Designing an antibody Fv against dynein regulation protein LC7

The target is dynein regulation protein LC7 from Chloroflexota. The site spans several β-strands, the acidic loops beside them and nearby helical residues.

Target sequence: METVLQRLTDLDEIYNAILVGKDGLIVAGIQHSDDEEVVGAMAAAAFGSITSFTAQMNNDETRHVIVETKNGTVQMEEAGDLILVVVTRGTGNLGRVRLEMKKACRQLAQLVPSY

Starting design: VH: QVQLVQSGAEVKKPGSSVKVSCKASGGSLSKALVGWVRQAPGQGLEWVGSVAVFFDKTNYARKFQGRVTITADKSSNIAYMELTSLRFEDTAVYYCARIIPYRIYSGGGTRSIQEDVWGQGTTVTVSS VL: QSALTQPPSASGSPGQSVTISCTGTYNDVKRWNKMSWYQQHAGKVPKLMIFEVSNRQSGVPDRFSGSKSGNTASLTVSGLQAEDEADYYCSSISLKEAKMVFGGGTKLTVL

Here is the predicted structure of the unmutated complex.
Amino acid sequence: METVLQRLTDLDEIYNAILVGKDGLIVAGIQHSDDEEVVGAMAAAAFGSITSFTAQMNNDETRHVIVETKNGTVQMEEAGDLILVVVTRGTGNLGRVRLEMKKACRQLAQLVPSY
Amino acid sequence: QVQLVQSGAEVKKPGSSVKVSCKASGGSLSKALVGWVRQAPGQGLEWVGSVAVFFDKTNYARKFQGRVTITADKSSNIAYMELTSLRFEDTAVYYCARIIPYRIYSGGGTRSIQEDVWGQGTTVTVSS
Amino acid sequence: QSALTQPPSASGSPGQSVTISCTGTYNDVKRWNKMSWYQQHAGKVPKLMIFEVSNRQSGVPDRFSGSKSGNTASLTVSGLQAEDEADYYCSSISLKEAKMVFGGGTKLTVL
């Protein structure tokens, strides 16, 4: 898991990459920050709310979430039963970041233990 | 290996300006705090200013406010410090430092890491 | 804004332990938890020894340890060796503020 997340953060556009459970627990991650806490619970809650909204409005599953901020993005995508959360700066490479997240989520889904 | 290579020594007159470059190789500046720290002969380390490259945020020590400009060019992987209105007391070795703190979360816990690499220093001599 | 105060000198004999203090006036607990220690030999660039109070940098001998109590961070050098003679600086950083702070430095002499 760490190697996949490191490849993501090796991209200049990607600052943080974390893998969270739907319960908000962080399973794995690389965080470039001087903050003490990673807010995994907030990410999981946001993804759950968006998923419920799209299920209500579109009767479909959420594949990928992009939140555009003033200086970058927060992007989320399911990796098996987990949620990959990526923080970026700049908006010039959204397609590349989304493509790299799709590849990472496929790899992470294969690495997550299942019963 | 990450290396920082700074531009060469400079001899300047009072009232002039100097611009020191700091080129990173083997690693990106994009997530770094790039700090500029000087050391006058026989003196301690003194912070001049920094740029947090990812946030595009700069800050300067109060005593340099108004005469220092720090920039970073992500595409060339070079940081710069320009100091204007040079004084005799600005004679020092000027260092750049690339500092990247981060955490790795894994199933057994959290590891803290700080990448910390310094340039070789650039001697700036101000003499009349 | 904040000043980090270190004693100007410290000394010990080979094999002894020496502790160098760094006292701050910070009210920001987050910055205080980010305290680092640098070693600088004469004519050399500074080398990070300890970060985040007590984490040893890769390749730093385990006889170097860091701690804090209240407003004071401490660097302890046990089993003192001749090559430990150097200047030592406490420091802190903040990426959000793009800021660094250094103490005045302590010259460690091995007798």

All structures and binding outcomes here are computed predictions, with no affinity measurements behind them. HC and LC mark the antibody's heavy and light chains, each numbered sequentially, and unprefixed residues belong to the target. Each trial alters the parent sequence, meaning the best design so far, and is compared with it.

1. What do HC F54→L, HC I100→P and HC P101→D do together? They are predicted to weaken binding. The HC F54 ring rests against Y15, T88 and R89, whereas leucine packs against only Y15, though its backbone hydrogen-bonds to R89. Lost aromatic surface is a plausible cost, but the other changes, both at the fringe near H32, may contribute.

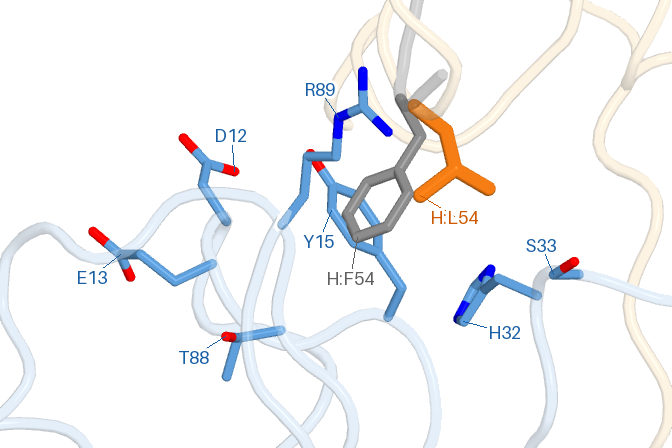
HC F54→L near Y15, T88 and R89, with the old side chain gray, the new one orange and target residues blue. Only one of the repeated predictions is pictured each time, with dashes for its possible hydrogen bonds; a bond that most other predictions lack is treated as absent in the text.

2. How do HC S30→W, HC K31→R and HC Y102→D fare? This set is predicted to diminish binding. HC K31 donates hydrogen bonds to the backbone of T9, L11 and I14, while arginine bonds to Y15 and H32 instead. Tryptophan loses serine's hydrogen bond to D12, and aspartate shifts from H32 toward I30 and S33. The new contacts apparently cannot replace the old.

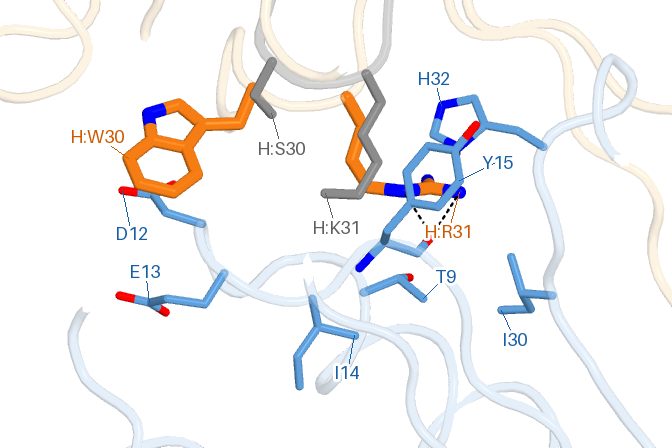
HC K31→R and HC S30→W beside T9, D12, Y15 and H32.

3. What follows from HC Y102→D, HC I104→Q and HC R111→N? Binding is predicted to weaken greatly. E2 loses both its packing with HC I104 and its salt bridge to HC R111, while a hydrogen bond replaces tyrosine's packing against H32. Shedding nonpolar surface and becoming more negative beside an acidic site may both hurt.

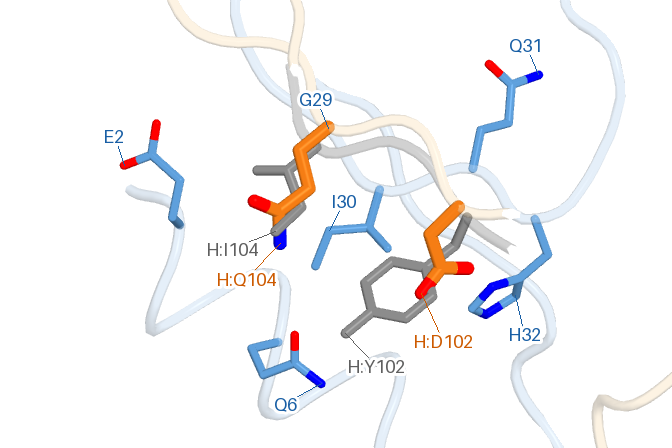
HC Y102→D and HC I104→Q with E2, I30 and H32.

4. Does HC R103→N matter? Predicted binding stays about the same, and the parent sequence is retained. Asparagine gives up arginine's hydrogen bond to the D35 backbone but preserves the main-chain pairing with Q31, suggesting that the long side chain adds little.

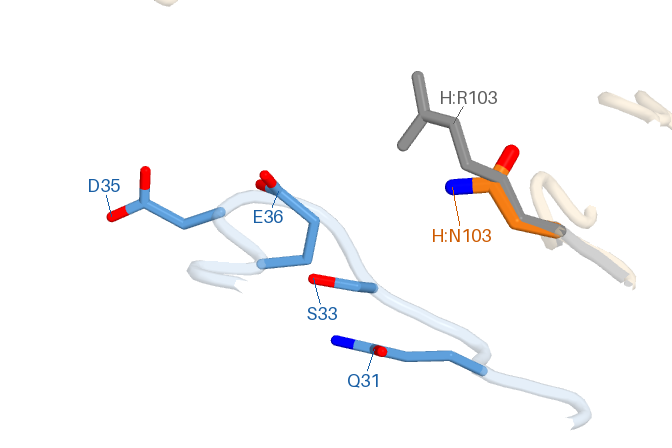
HC R103→N near Q31 and D35.

5. What about LC K96→R? It leaves predicted binding essentially unchanged and is not adopted. Lysine only grazes D35, whereas arginine forms a salt bridge with it. The cost of pulling the charges out of water may cancel their attraction.

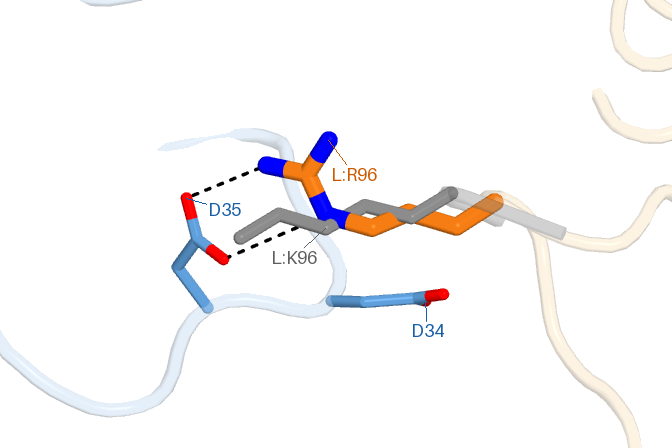
LC K96→R beside D34 and D35.

6. Where do HC K31→D, HC I104→V and LC S94→H lead? Together they are predicted to diminish binding. Aspartate forms a salt bridge with R89 but cannot donate lysine's hydrogen bonds to the target backbone, a likely penalty. Valine keeps the E2 contact and adds I30, while histidine loses serine's faint touch on D34.

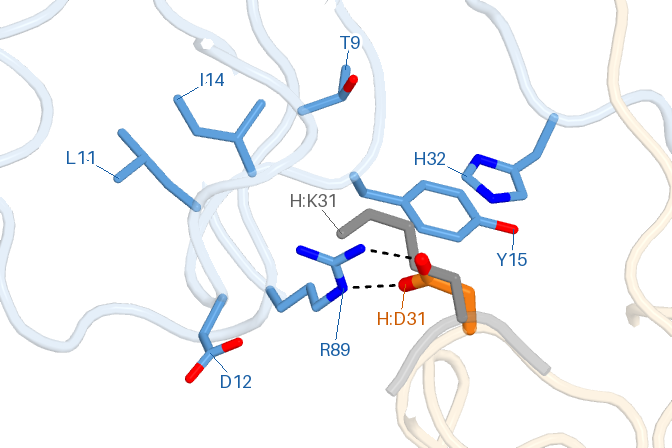
HC K31→D among T9, L11, I14, Y15 and R89.

7. What does HC K31→Y do alone? It is predicted to weaken binding. Tyrosine still lies against Y15 and H32 and bonds to the T9 and I14 backbone, but misses L11. The links from HC S30 to D12 and HC R111 to E2 also disappear. A compact, charged ammonium group seems to suit these carbonyls better than a bulky phenol.

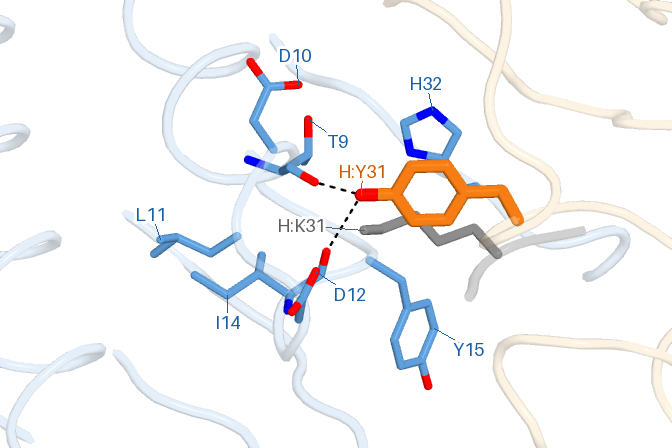
HC K31→Y with T9, L11, I14 and H32.

8. How does the interface respond to HC A52→N? The change is predicted to strengthen binding and enters the parent sequence. Alanine has no lasting contact, while asparagine just reaches Y15. Packing appears between HC F54 and I14 and between LC L95 and D34, though HC S30 loosens from D12. The benefit may be indirect, since asparagine's own contact hardly explains it.

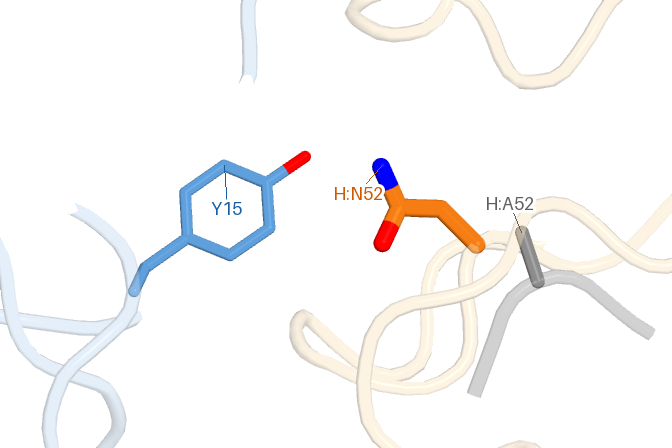
HC A52→N next to Y15.

9. What comes of HC F54→L, HC R103→W and LC K34→Y? Binding is predicted to diminish sharply. Leucine retains Y15 and R89 but gives up E13, I14 and T88. Tyrosine loses lysine's hold on D34 and D35, while tryptophan preserves the backbone bond to Q31. Loosening separate patches at once may explain the large drop.

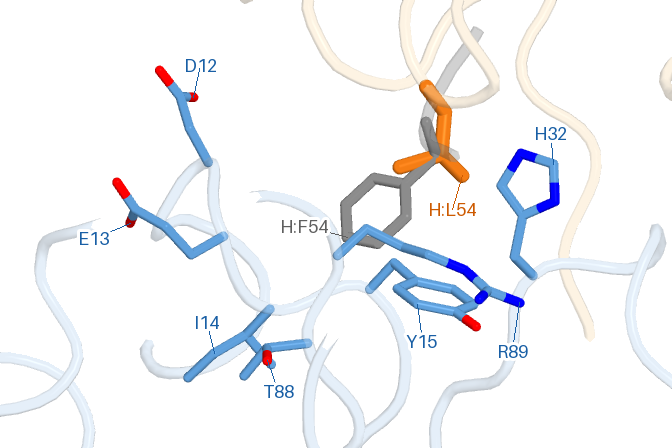
HC F54→L with E13, I14, Y15, T88 and R89.

10. What is the effect of HC S30→P, HC K31→E and HC Y105→T? The trio is predicted to weaken binding. Glutamate forfeits the backbone bonds to T9 and I14 and puts negative charge near D12, probably a repulsive pairing. Threonine keeps the main-chain bond to G29 but loses tyrosine's hydrogen bond to Q31. Proline makes little contact.

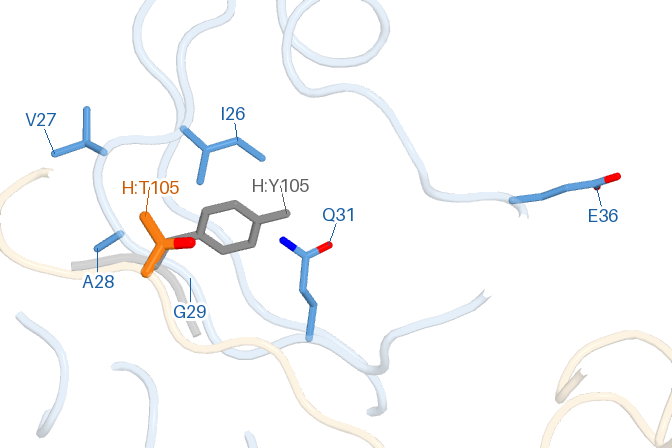
HC Y105→T beside I26, A28, G29 and Q31.

11. How do HC S30→I, HC P101→F and HC Y102→I perform? They are predicted to boost binding, and all are carried forward. HC I30 settles against D12, which serine only brushed, and HC I102 maintains the H32 contact. Where proline scarcely reached the target, phenylalanine covers S33 and D34 and its backbone bonds to H32. HC N52 also gains a hydrogen bond to Y15. Closer packing probably helps, though no single change can be credited.

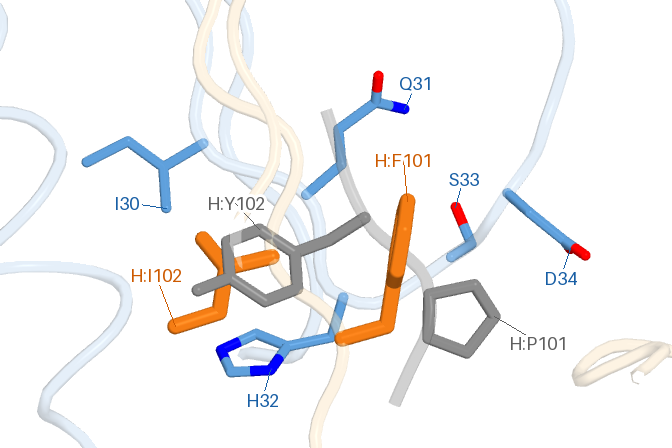
HC P101→F and HC Y102→I along H32, S33 and D34.

12. What happens with HC V53→L, HC F101→Y and HC Y105→Q? This combination is predicted to diminish binding. Glutamine preserves the hydrogen bonds to G29 and Q31 but packs against only I26, hinting that the ring's broad surface matters. HC Y101 also loses the H32 and S33 contacts, so the cause may be shared. HC position 53 stays off the target.

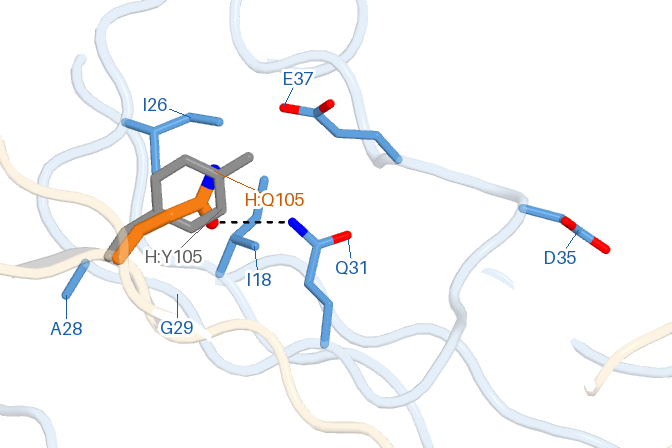
HC Y105→Q near I26, A28, G29, Q31 and E37.

13. What results from HC K57→T, LC L95→I and LC K96→S? Binding is predicted to strengthen, making this the parent sequence. Serine hydrogen-bonds to D34 through both backbone and side chain, where lysine hardly engaged it. Isoleucine keeps the packing against D34 and adds a backbone bond, while threonine merely skims N71. A better hold on D34 is the likeliest explanation for the group's gain.

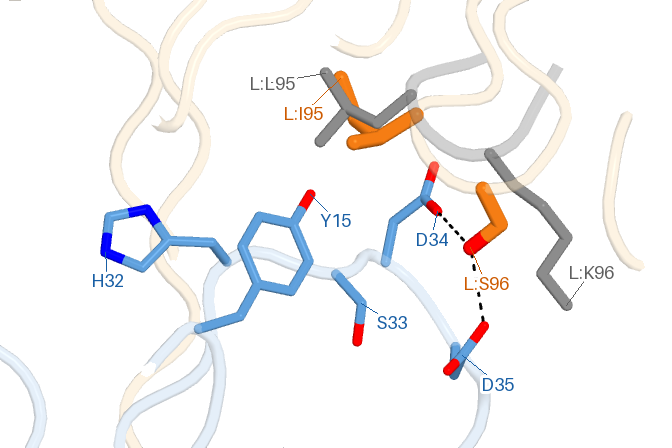
LC L95→I and LC K96→S beside S33, D34 and D35.

14. How do HC I30→F, HC T110→D and LC I93→K affect the complex? They are predicted to weaken binding. Phenylalanine meets D12 as isoleucine did, aspartate loses a marginal E37 contact, and lysine gains a salt bridge to D34. However, backbone-mediated bonds between HC R103 and D35 and between LC S96 and D34 vanish, perhaps outweighing the new charge pairing.

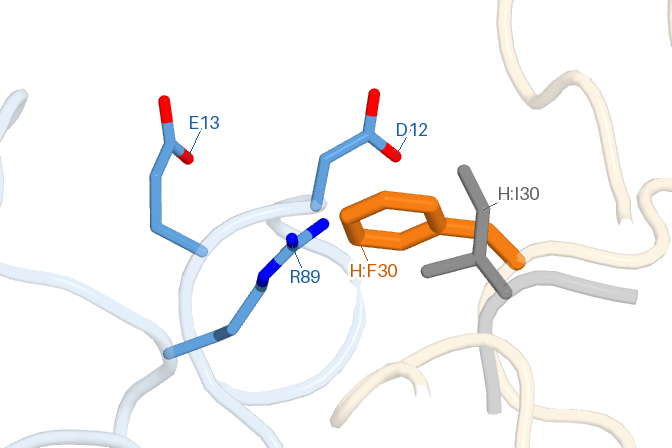
HC I30→F near D12, E13 and R89.

15. What if HC F101→I accompanies LC I95→L and LC S96→K? Binding is predicted to diminish. The LC changes restore the starting residues, removing serine's hydrogen bonds to D34. Isoleucine trades phenylalanine's S33 packing and H32 bond for a backbone bond to S33, and HC N52 loses its bond to Y15. Losses on either chain could be responsible.

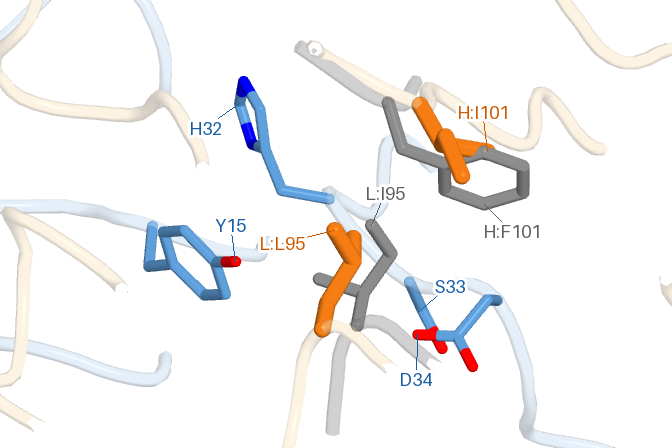
HC F101→I and LC I95→L with H32, S33 and D34.

16. What do HC R111→Q, LC S94→R and LC S96→D bring? Predicted binding holds roughly level, so the parent sequence stands. Glutamine drops the E2 salt bridge, arginine grazes D34 as serine did, and aspartate keeps a backbone bond to D34 while nearing the like charges of D34 and D35. These contacts do not explain the tolerance.

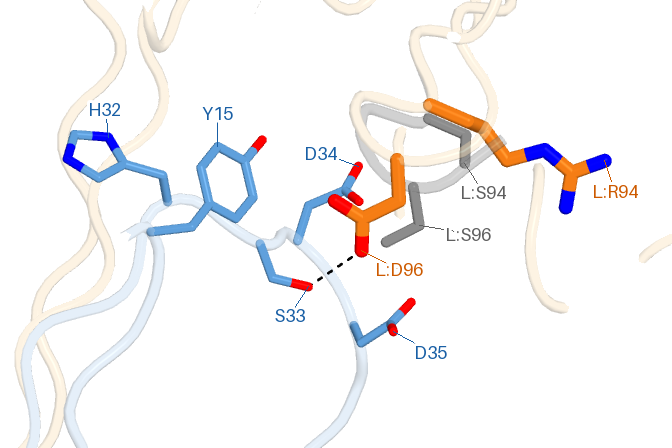
LC S96→D and LC S94→R near S33, D34 and D35.

The best design comes from trial 13 and is predicted to bind far more strongly than the start. It carries HC S30→I, HC A52→N, HC K57→T, HC P101→F, HC Y102→I, LC L95→I and LC K96→S.

Final design: VH: QVQLVQSGAEVKKPGSSVKVSCKASGGSLIKALVGWVRQAPGQGLEWVGSVNVFFDTTNYARKFQGRVTITADKSSNIAYMELTSLRFEDTAVYYCARIIFIRIYSGGGTRSIQEDVWGQGTTVTVSS VL: QSALTQPPSASGSPGQSVTISCTGTYNDVKRWNKMSWYQQHAGKVPKLMIFEVSNRQSGVPDRFSGSKSGNTASLTVSGLQAEDEADYYCSSISISEAKMVFGGGTKLTVL

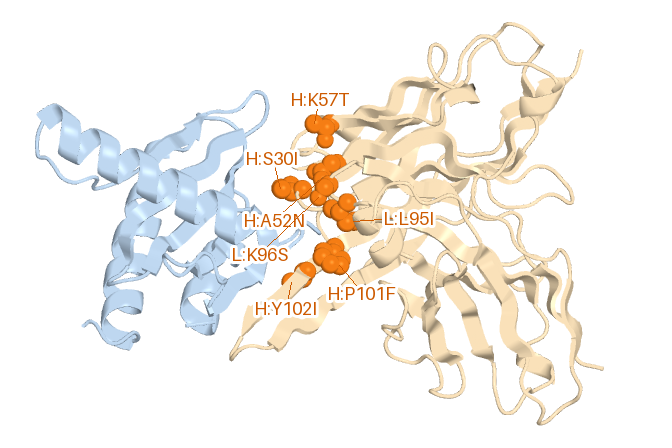
The final complex, with the target pale blue, the binder pale orange and side chains that differ from the start as orange spheres.

The predictions favor a binder that offers lysine at HC 31 to the backbone of T9, L11 and I14, and asparagine at HC 52 beside Y15. Less certainly, because the changes come in groups, they favor aromatic rings over the strands: HC F54 against Y15, T88 and R89, and HC Y105 against I26, A28 and G29. The same caution applies to nonpolar packing by HC I30 on D12 and by HC F101 and HC I102 along H32 to D34, and to holding D34 with LC I95 and the small, polar LC S96.

HC 103 pairs with Q31 through its backbone and tolerates a shorter side chain. The predictions discourage replacing HC K31, shrinking the aromatic anchors or placing aspartate at HC 101 or HC 102. Although the site is acidic, an extra salt bridge is no guarantee of stronger predicted binding.